Student: What surface does this nanobody cover on its target, a DUF1902 domain-containing protein from Pseudomonadota?

The target is: MLRIFYMDDCEWWIGDATEAEMIAAFQDEYGEREGMEDEVYALSDDLLDSTPFYYDENDLSLTRTFREQLALEDHNDPTPRLFAGTEW

The starting binder is: QVQLVESGGGLVQPGGSLRLSCAASGFTMYYYFVSWVRQAPGEGFEWVSSIFADVIKYDGDSAKGRFTTSRDDAKNTLYLQMSNLQPEDTGVYYCATKVISSSRKGLASWGQGTQVTVSS

Co-folded model of the target and the binder:
Amino acid sequence: MLRIFYMDDCEWWIGDATEAEMIAAFQDEYGEREGMEDEVYALSDDLLDSTPFYYDENDLSLTRTFREQLALEDHNDPTPRLFAGTEW
Amino acid sequence: QVQLVESGGGLVQPGGSLRLSCAASGFTMYYYFVSWVRQAPGEGFEWVSSIFADVIKYDGDSAKGRFTTSRDDAKNTLYLQMSNLQPEDTGVYYCATKVISSSRKGLASWGQGTQVTVSS
Repeated sequence: MLRIFYMDDCEWWIGDATEAEMIAAFQDEYGEREGMEDEVYALSDDLLDSTPFYYDENDLSLTRTFREQLALEDHNDPTPRLFAGTEW
Repeated sequence: QVQLVESGGGLVQPGGSLRLSCAASGFTMYYYFVSWVRQAPGEGFEWVSSIFADVIKYDGDSAKGRFTTSRDDAKNTLYLQMSNLQPEDTGVYYCATKVISSSRKGLASWGQGTQVTVSS
């Protein structure tokens, strides 16, 4: 089952994987980081149903919840991958 | 309209304390990634702490153990309690957030900043 994880550094990833597997994939993409075990966690139902995802960069009135956006993902692909972010 | 307003800065002596506030309007802060960021004169930005939901991360070794970040959800306000302040803590303190999207790019919202000056 795909889950959404807060990873670190303003990114949320999806995967059908353990926290350790999610961290390994994140580090394969961006390099080794210390202390990720203390910061990575799967989102609760409240966060899935209440966190806004901005799906149209040209219209910030258009949002859906993280759960609604997750429903649009390929649930046959378990691979840890970027779901959303907010870079500084 | 998303707004962030910092307050509580000022002039203190070394060893002193300040509590900064960041009042948010136009969004519910709990569901957004929000950060305290500071800039010393002539320097780049240094992240102090970030919060999303119930998890707080502290950045920067020099602030470790002296600063505490908290949020009052009823007031939609983020706090930075600073203690044992030193001259190296001098700078402008901002709170900031950005929208969350698949592109990782989005409009940033920064407050105007509040000046903290630590001087004998």

Tutor: It covers aromatic strand residues such as Tyr6, Trp12 and Tyr54, a helix bearing Leu47, and the tail from Gly85 to Trp88. Numbering runs sequentially along each chain, without an antibody scheme. All structures and binding effects here are computed, not measured. Each trial mutates the incumbent, the best design so far.

Student: The first trial is F52R/S101T. In CDR2, Phe52 rests against target Tyr6, Trp12, Leu47 and Thr51; in CDR3, Ser101 bonds backbone to backbone with target Gly85. Does the binder attach better?

Tutor: No, it is predicted to attach far less well, with no reliable placement. Arginine's charge may suit that largely hydrophobic patch poorly, though threonine could contribute.

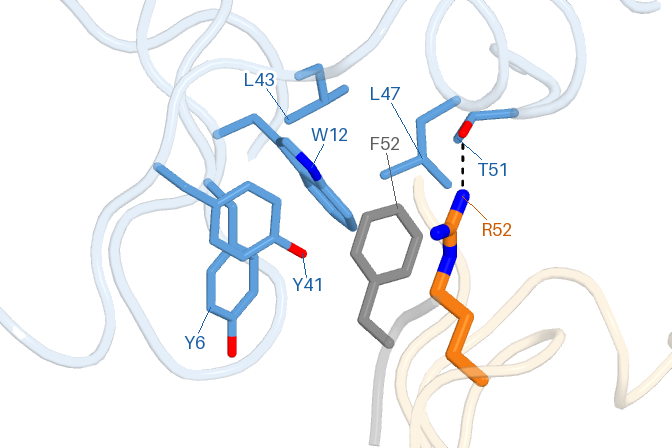
F52R by target Tyr6, Trp12 and Leu47, with the old side chain gray, the new orange and target residues blue. Only one of the repeated predictions is pictured each time, with dashes for its possible hydrogen bonds; the text goes by what most predictions agree on, which may be fewer bonds.

Student: Does Y31R/F52G/L107Y compromise binding? Tyr31 in CDR1 hydrogen-bonds to target Asp46 and touches Leu47 and Ser50, Phe52 occupies its patch, and Leu107 in CDR3 meets target Leu60.

Tutor: Yes, severely, and the prediction settles on no arrangement. Glycine removes the ring at 52, one plausible cause.

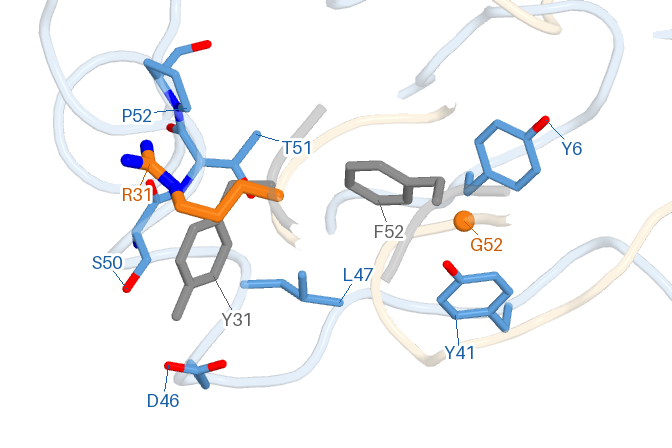
Y31R and F52G overlaid on the earlier pose, near target Tyr6, Asp46 and Leu47.

Student: Estimate the effect of Y32L/K98E. Tyr32 in CDR1 touches target Pro52 and hydrogen-bonds to Tyr54; Lys98 in CDR3 touches target Trp88 and bonds to Glu87's backbone.

Tutor: It is predicted to improve binding greatly, and becomes the incumbent. Leu32 keeps only Pro52, while Glu98 hydrogen-bonds to target Thr86. Binder Val37 reaches target Trp88 and Tyr31's backbone bonds to target Thr51, though other hydrogen bonds disappear. The tail may sit better, but neither mutation is tested alone.

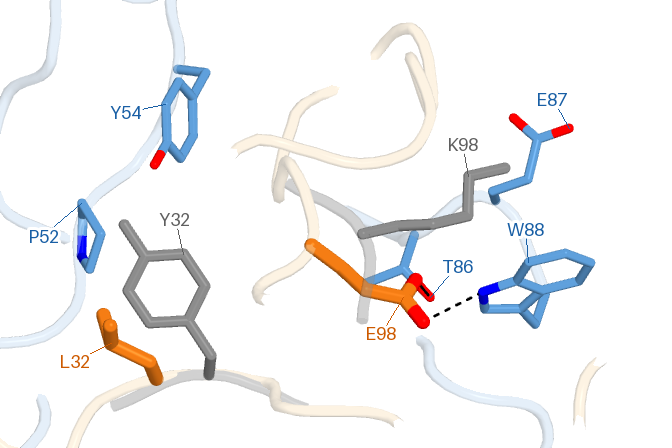
K98E and Y32L near target Pro52, Tyr54 and Thr86.

Student: What's the likely effect of Y31F/F33I/S35D, all in CDR1? Tyr31 lies along the target helix, Phe33 touches target Tyr6, Cys10, Trp12 and Thr86, and Ser35 has no lasting partner.

Tutor: A large predicted loss. Phe31 keeps its contacts, but Ile33 loses Tyr6, and binder Phe52 loses target Thr51. Asp35 finds no partner; burying its charge could be costly.

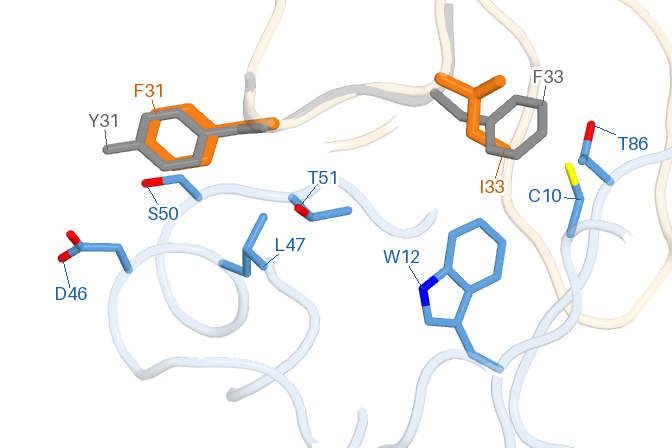
Y31F and F33I near target Trp12, Leu47 and Thr86.

Student: With S101N/L107F, is the binder less sticky? Ser101 now touches target Tyr54 as well as Gly85, and Leu107 only grazes target Leu60 and Trp88.

Tutor: Yes, less sticky, by prediction. Asn101 keeps the backbone bond and adds target Phe53, while Phe107 leans on Trp88. These added contacts don't explain the loss.

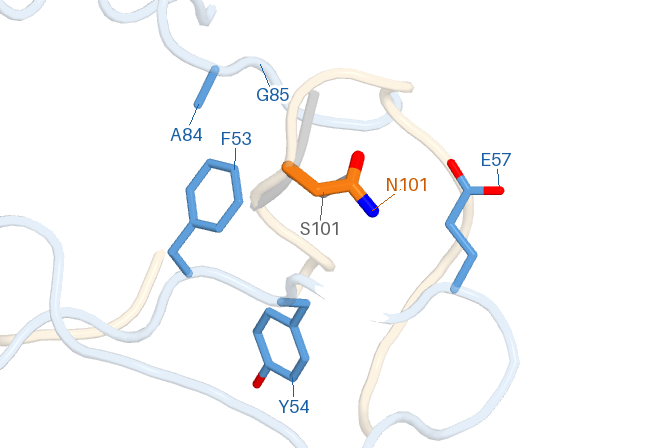
S101N near target Phe53, Tyr54 and Gly85.

Student: Does Y30W/Y31F/S101Y attach better? Binder Tyr30 and Tyr31 both touch target Leu47, and Ser101 sits by target Tyr54 and Gly85.

Tutor: No, far less well in the model, which cannot place it reliably. A ring at 101 might crowd the backbone pairing, or tryptophan might fit poorly at 30.

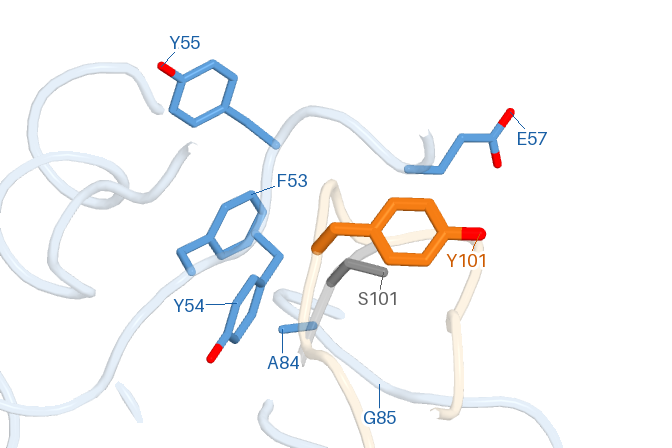
S101Y near target Phe53, Tyr54 and Gly85.

Student: Tell me if Y31G/R104A/K105R compromises binding. Tyr31 covers target Asp46, Leu47 and Ser50. In CDR3, Arg104 forms a salt bridge with target Glu11, and Lys105 brushes target Glu57 and Glu87.

Tutor: No, predicted binding is about the same, and the incumbent stays. Gly31 retains the backbone bond to target Thr51, and Ala104 touches Glu57. Arg105 lies against target Gly85, Thr86 and Glu87, perhaps partly replacing Arg104. Both the ring and the salt bridge seem dispensable in this combination.

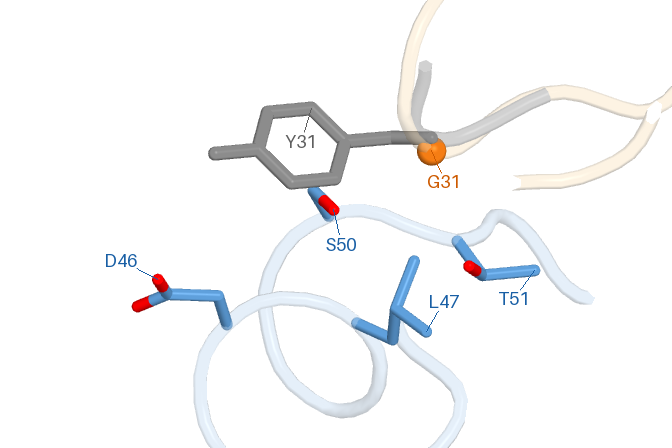
Y31G near target Asp46, Leu47, Ser50 and Thr51.

Student: Does D54V/I100V/S101H improve, impair or maintain binding? Asp54 in CDR2 skims target Tyr41. Ile100 in CDR3 touches target Trp12 and Phe66 and pairs with Tyr54's backbone, while Ser101 pairs with Gly85's.

Tutor: It is expected to impair binding badly; no dependable complex emerges. Altering both backbone-paired neighbours may unseat the loop.

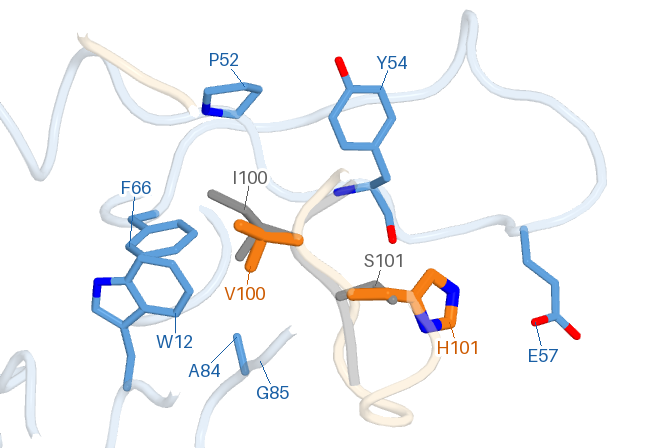
I100V and S101H near target Trp12, Tyr54, Phe66 and Gly85.

Student: What about Y30F/S35Y/D54E? Tyr30 touches target Leu47, Ser35 has no steady partner, and Asp54 hardly reaches target Tyr41.

Tutor: A large loss is predicted, with the binder's position uncertain. Two changes are conservative, so I suspect tyrosine's bulk at 35, though contacts don't establish that.

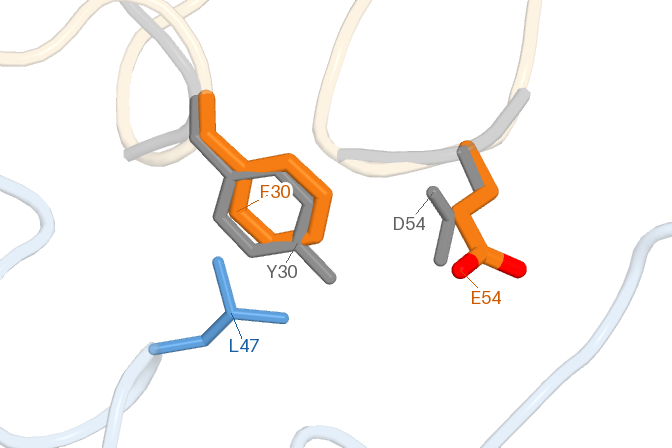
Y30F and D54E overlaid on the earlier pose, with target Leu47.

Student: Is V55I/G106S less sticky? Val55 in CDR2 touches target Tyr6 and Tyr41, and Gly106 in CDR3 bonds through its backbone to target Glu87.

Tutor: Yes, it is predicted to be less sticky. Ile55 keeps both partners, but Ser106 loses the bond, and binder Tyr31 and Ala108 lose target Leu47 and Tyr54, respectively. Glycine may permit a turn that serine resists.

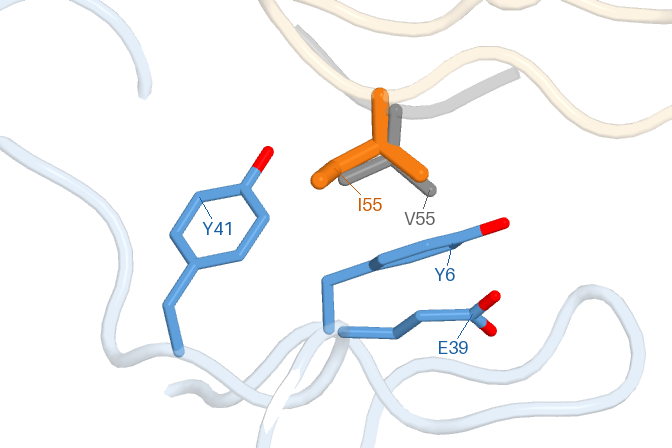
V55I near target Tyr6, Glu39 and Tyr41.

Student: Does F52V/S103Y/A108L attach better? Phe52 sits against target Tyr6, Trp12 and Leu47; in CDR3, Ser103 grazes target Glu57 and Ala108 touches target Tyr54.

Tutor: No, far less well by prediction, with no trustworthy pose. Valine may underfill the patch, or the enlarged CDR3 residues may clash.

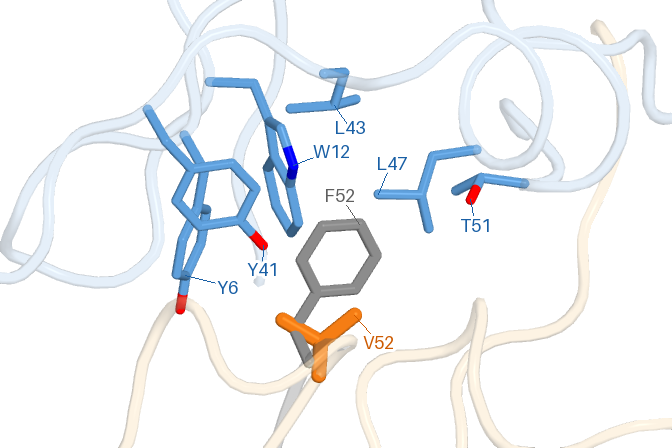
F52V overlaid on the earlier pose, near target Tyr6, Trp12 and Leu47.

Student: Does Y31T/I100V compromise binding? Tyr31 lines the target helix, and Ile100 contacts target Trp12 and Phe66.

Tutor: Yes, heavily in the model, leaving the placement unresolved. Since position 31 accepts glycine in another combination, suspicion falls on Val100, which is one carbon short and may leave a gap.

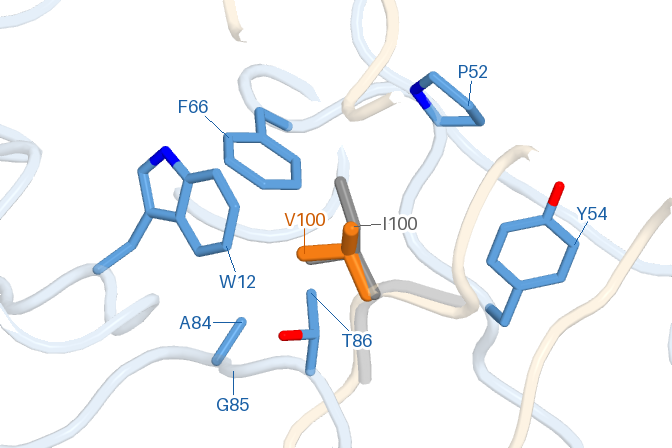
I100V near target Trp12, Tyr54 and Phe66.

Student: Estimate the effect of Y30W/I100K. Tyr30 meets target Leu47, and Ile100 meets those same aromatics.

Tutor: It is predicted to impair binding greatly, without a credible complex. Lysine would bring charge into a hydrophobic site, although Trp30 also appears in an earlier losing trial.

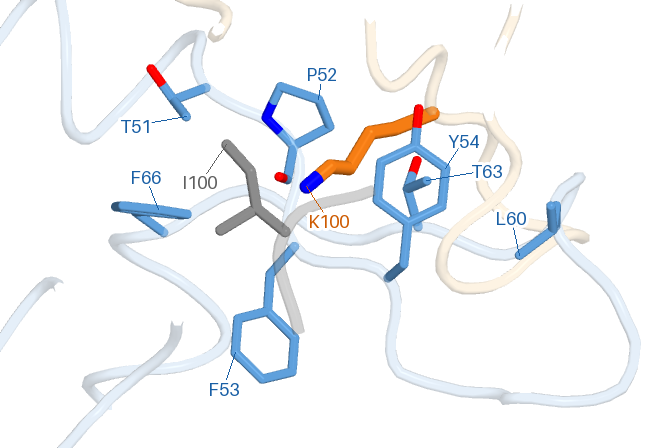
I100K overlaid on the earlier pose, near target Tyr54 and Phe66.

Student: And the likely effect of I100K/L107W? Ile100 is against target Trp12 and Phe66, while Leu107 skims target Leu60 and Trp88.

Tutor: Another large computed loss, again without a settled pose. Lys100 accompanies a loss with two different partners, strengthening the case against it.

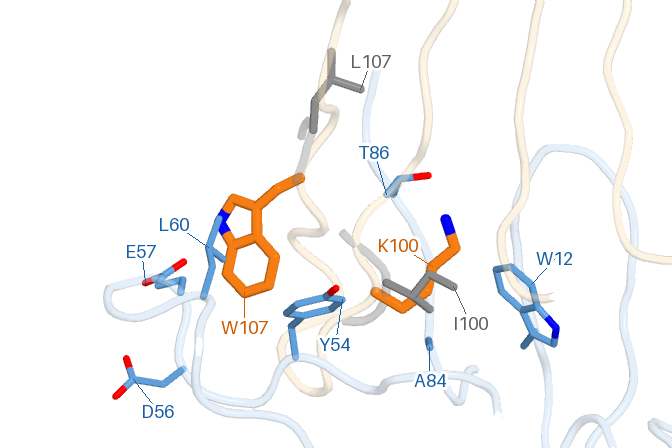
I100K and L107W near target Trp12, Tyr54 and Leu60.

Student: Does F33L/E98K make it less sticky? Phe33 touches target Tyr6, Cys10, Trp12 and Thr86, and Glu98 hydrogen-bonds to Thr86.

Tutor: Yes, far less in the prediction, which finds no firm placement. Undoing K98E may remove a useful bond, but Leu33 could share the blame.

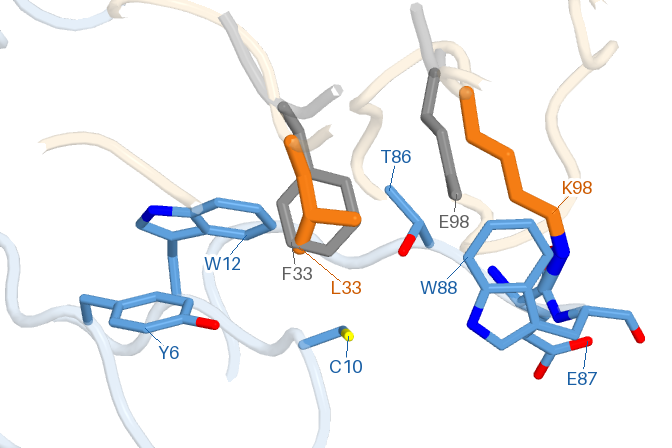
F33L and E98K near target Trp12, Thr86 and Trp88.

Student: Does Y31E/S101G/G106E attach better? Their present backbones bond to target Thr51, Gly85 and Glu87, respectively.

Tutor: No, it is expected to attach far less well, and its position is unclear. The glutamates could repel target Asp46 and Glu87, while Gly101 could loosen the loop.

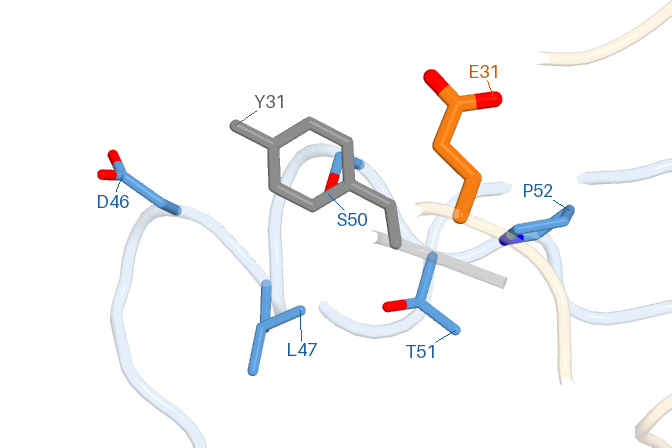
Y31E near target Asp46, Leu47 and Ser50.

Student: Tell me if L32Y/F52W/L107F compromises binding. Leu32 touches target Pro52, Phe52 touches target Tyr6, Trp12, Leu47 and Thr51, and Leu107 grazes target Leu60 and Trp88.

Tutor: It doesn't; it strengthens predicted binding and becomes the incumbent. Trp52 keeps those partners, adds target Leu43 and hydrogen-bonds to Thr51. Tyr32 still touches Pro52, and Phe107 only brushes Leu60. The larger ring at 52 plausibly fills the patch better, though it isn't tested alone. Tyr32's return also hints that Glu98 drives the earlier gain.

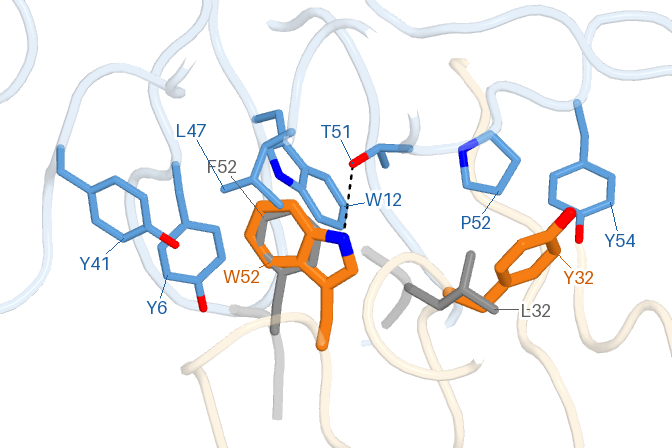
F52W and L32Y near target Tyr6, Trp12, Thr51 and Pro52.

Student: Does F33V/Y58D improve, impair or maintain binding? Phe33 now touches target Cys10, Trp12 and Thr86; Tyr58 in CDR2 has no lasting contact.

Tutor: It improves predicted binding, and is carried forward. Val33 keeps those partners, and Asp58 gains none. Binder Lys57 trades a salt bridge with target Asp8 for a bond to Asp9's backbone, Ile100 reaches target Pro52, and Glu98 loses bonds to target Glu87 and Trp88. A smaller residue may ease the fit beside Trp52, but the contacts leave the cause open.

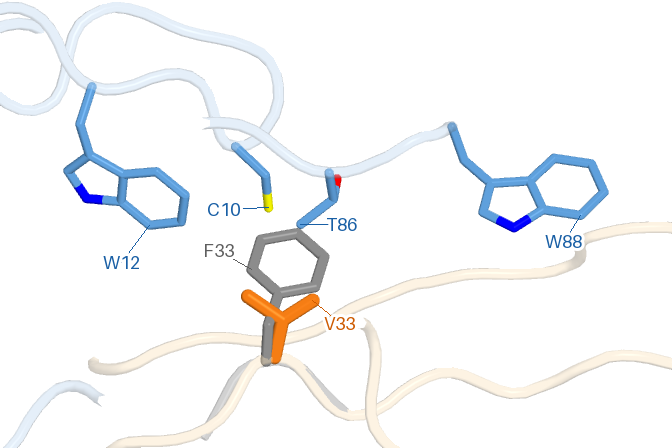
F33V near target Cys10, Trp12, Thr86 and Trp88.

Student: What's the likely effect of Y31L/I100W/S102V? Tyr31 bonds to target Asp46, Ile100 touches target Trp12, Pro52 and Phe66, and Ser102 skims target Phe53, Phe83 and Ala84.

Tutor: A large loss is expected, with no convincing pose. Tryptophan may overfill a site that seems particular about shape.

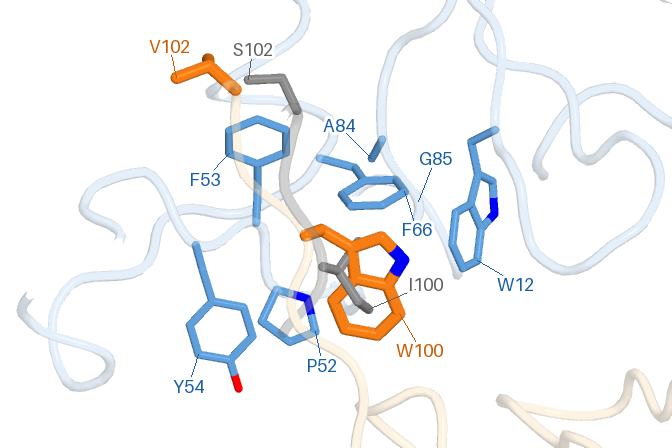
I100W and S102V near target Trp12, Phe53 and Phe66.

Student: Which design is best overall?

Tutor: The one carrying F33V/F52W/Y58D/K98E/L107F, with a confidently modelled interface and far better predicted binding than the start.

Its sequence is: QVQLVESGGGLVQPGGSLRLSCAASGFTMYYYVVSWVRQAPGEGFEWVSSIWADVIKDDGDSAKGRFTTSRDDAKNTLYLQMSNLQPEDTGVYYCATEVISSSRKGFASWGQGTQVTVSS

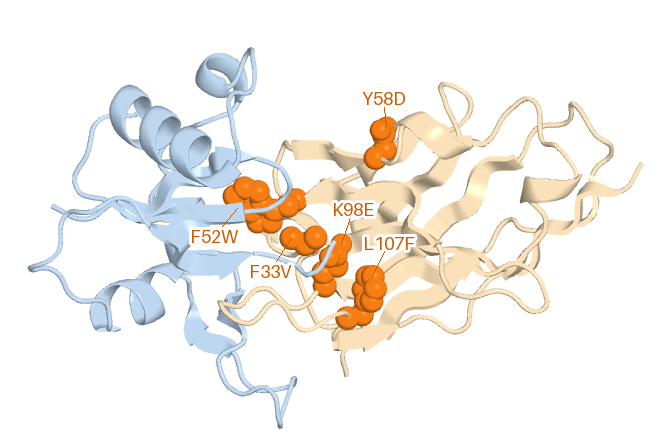
The final complex, with the target pale blue, the binder pale orange and side chains changed from the start as orange spheres.

Student: So what does this target want from a binder?

Tutor: The predictions favor a large aromatic at binder position 52, against target Tyr6, Trp12, Leu43 and Leu47, and isoleucine at 100, against target Trp12 and Phe66. They favor Glu98 bonding to target Thr86, with Ile100, Ser101 and Gly106 holding target Tyr54, Gly85 and Glu87 through backbone bonds. Valine suffices at 33 alongside Trp52, and the side chains at 31 and 104 look more negotiable.

They disfavor small or charged residues at 52, and replacing Ser35, Ile100, Ser101 or Gly106. Because every trial combines mutations, these preferences remain inferences about single positions.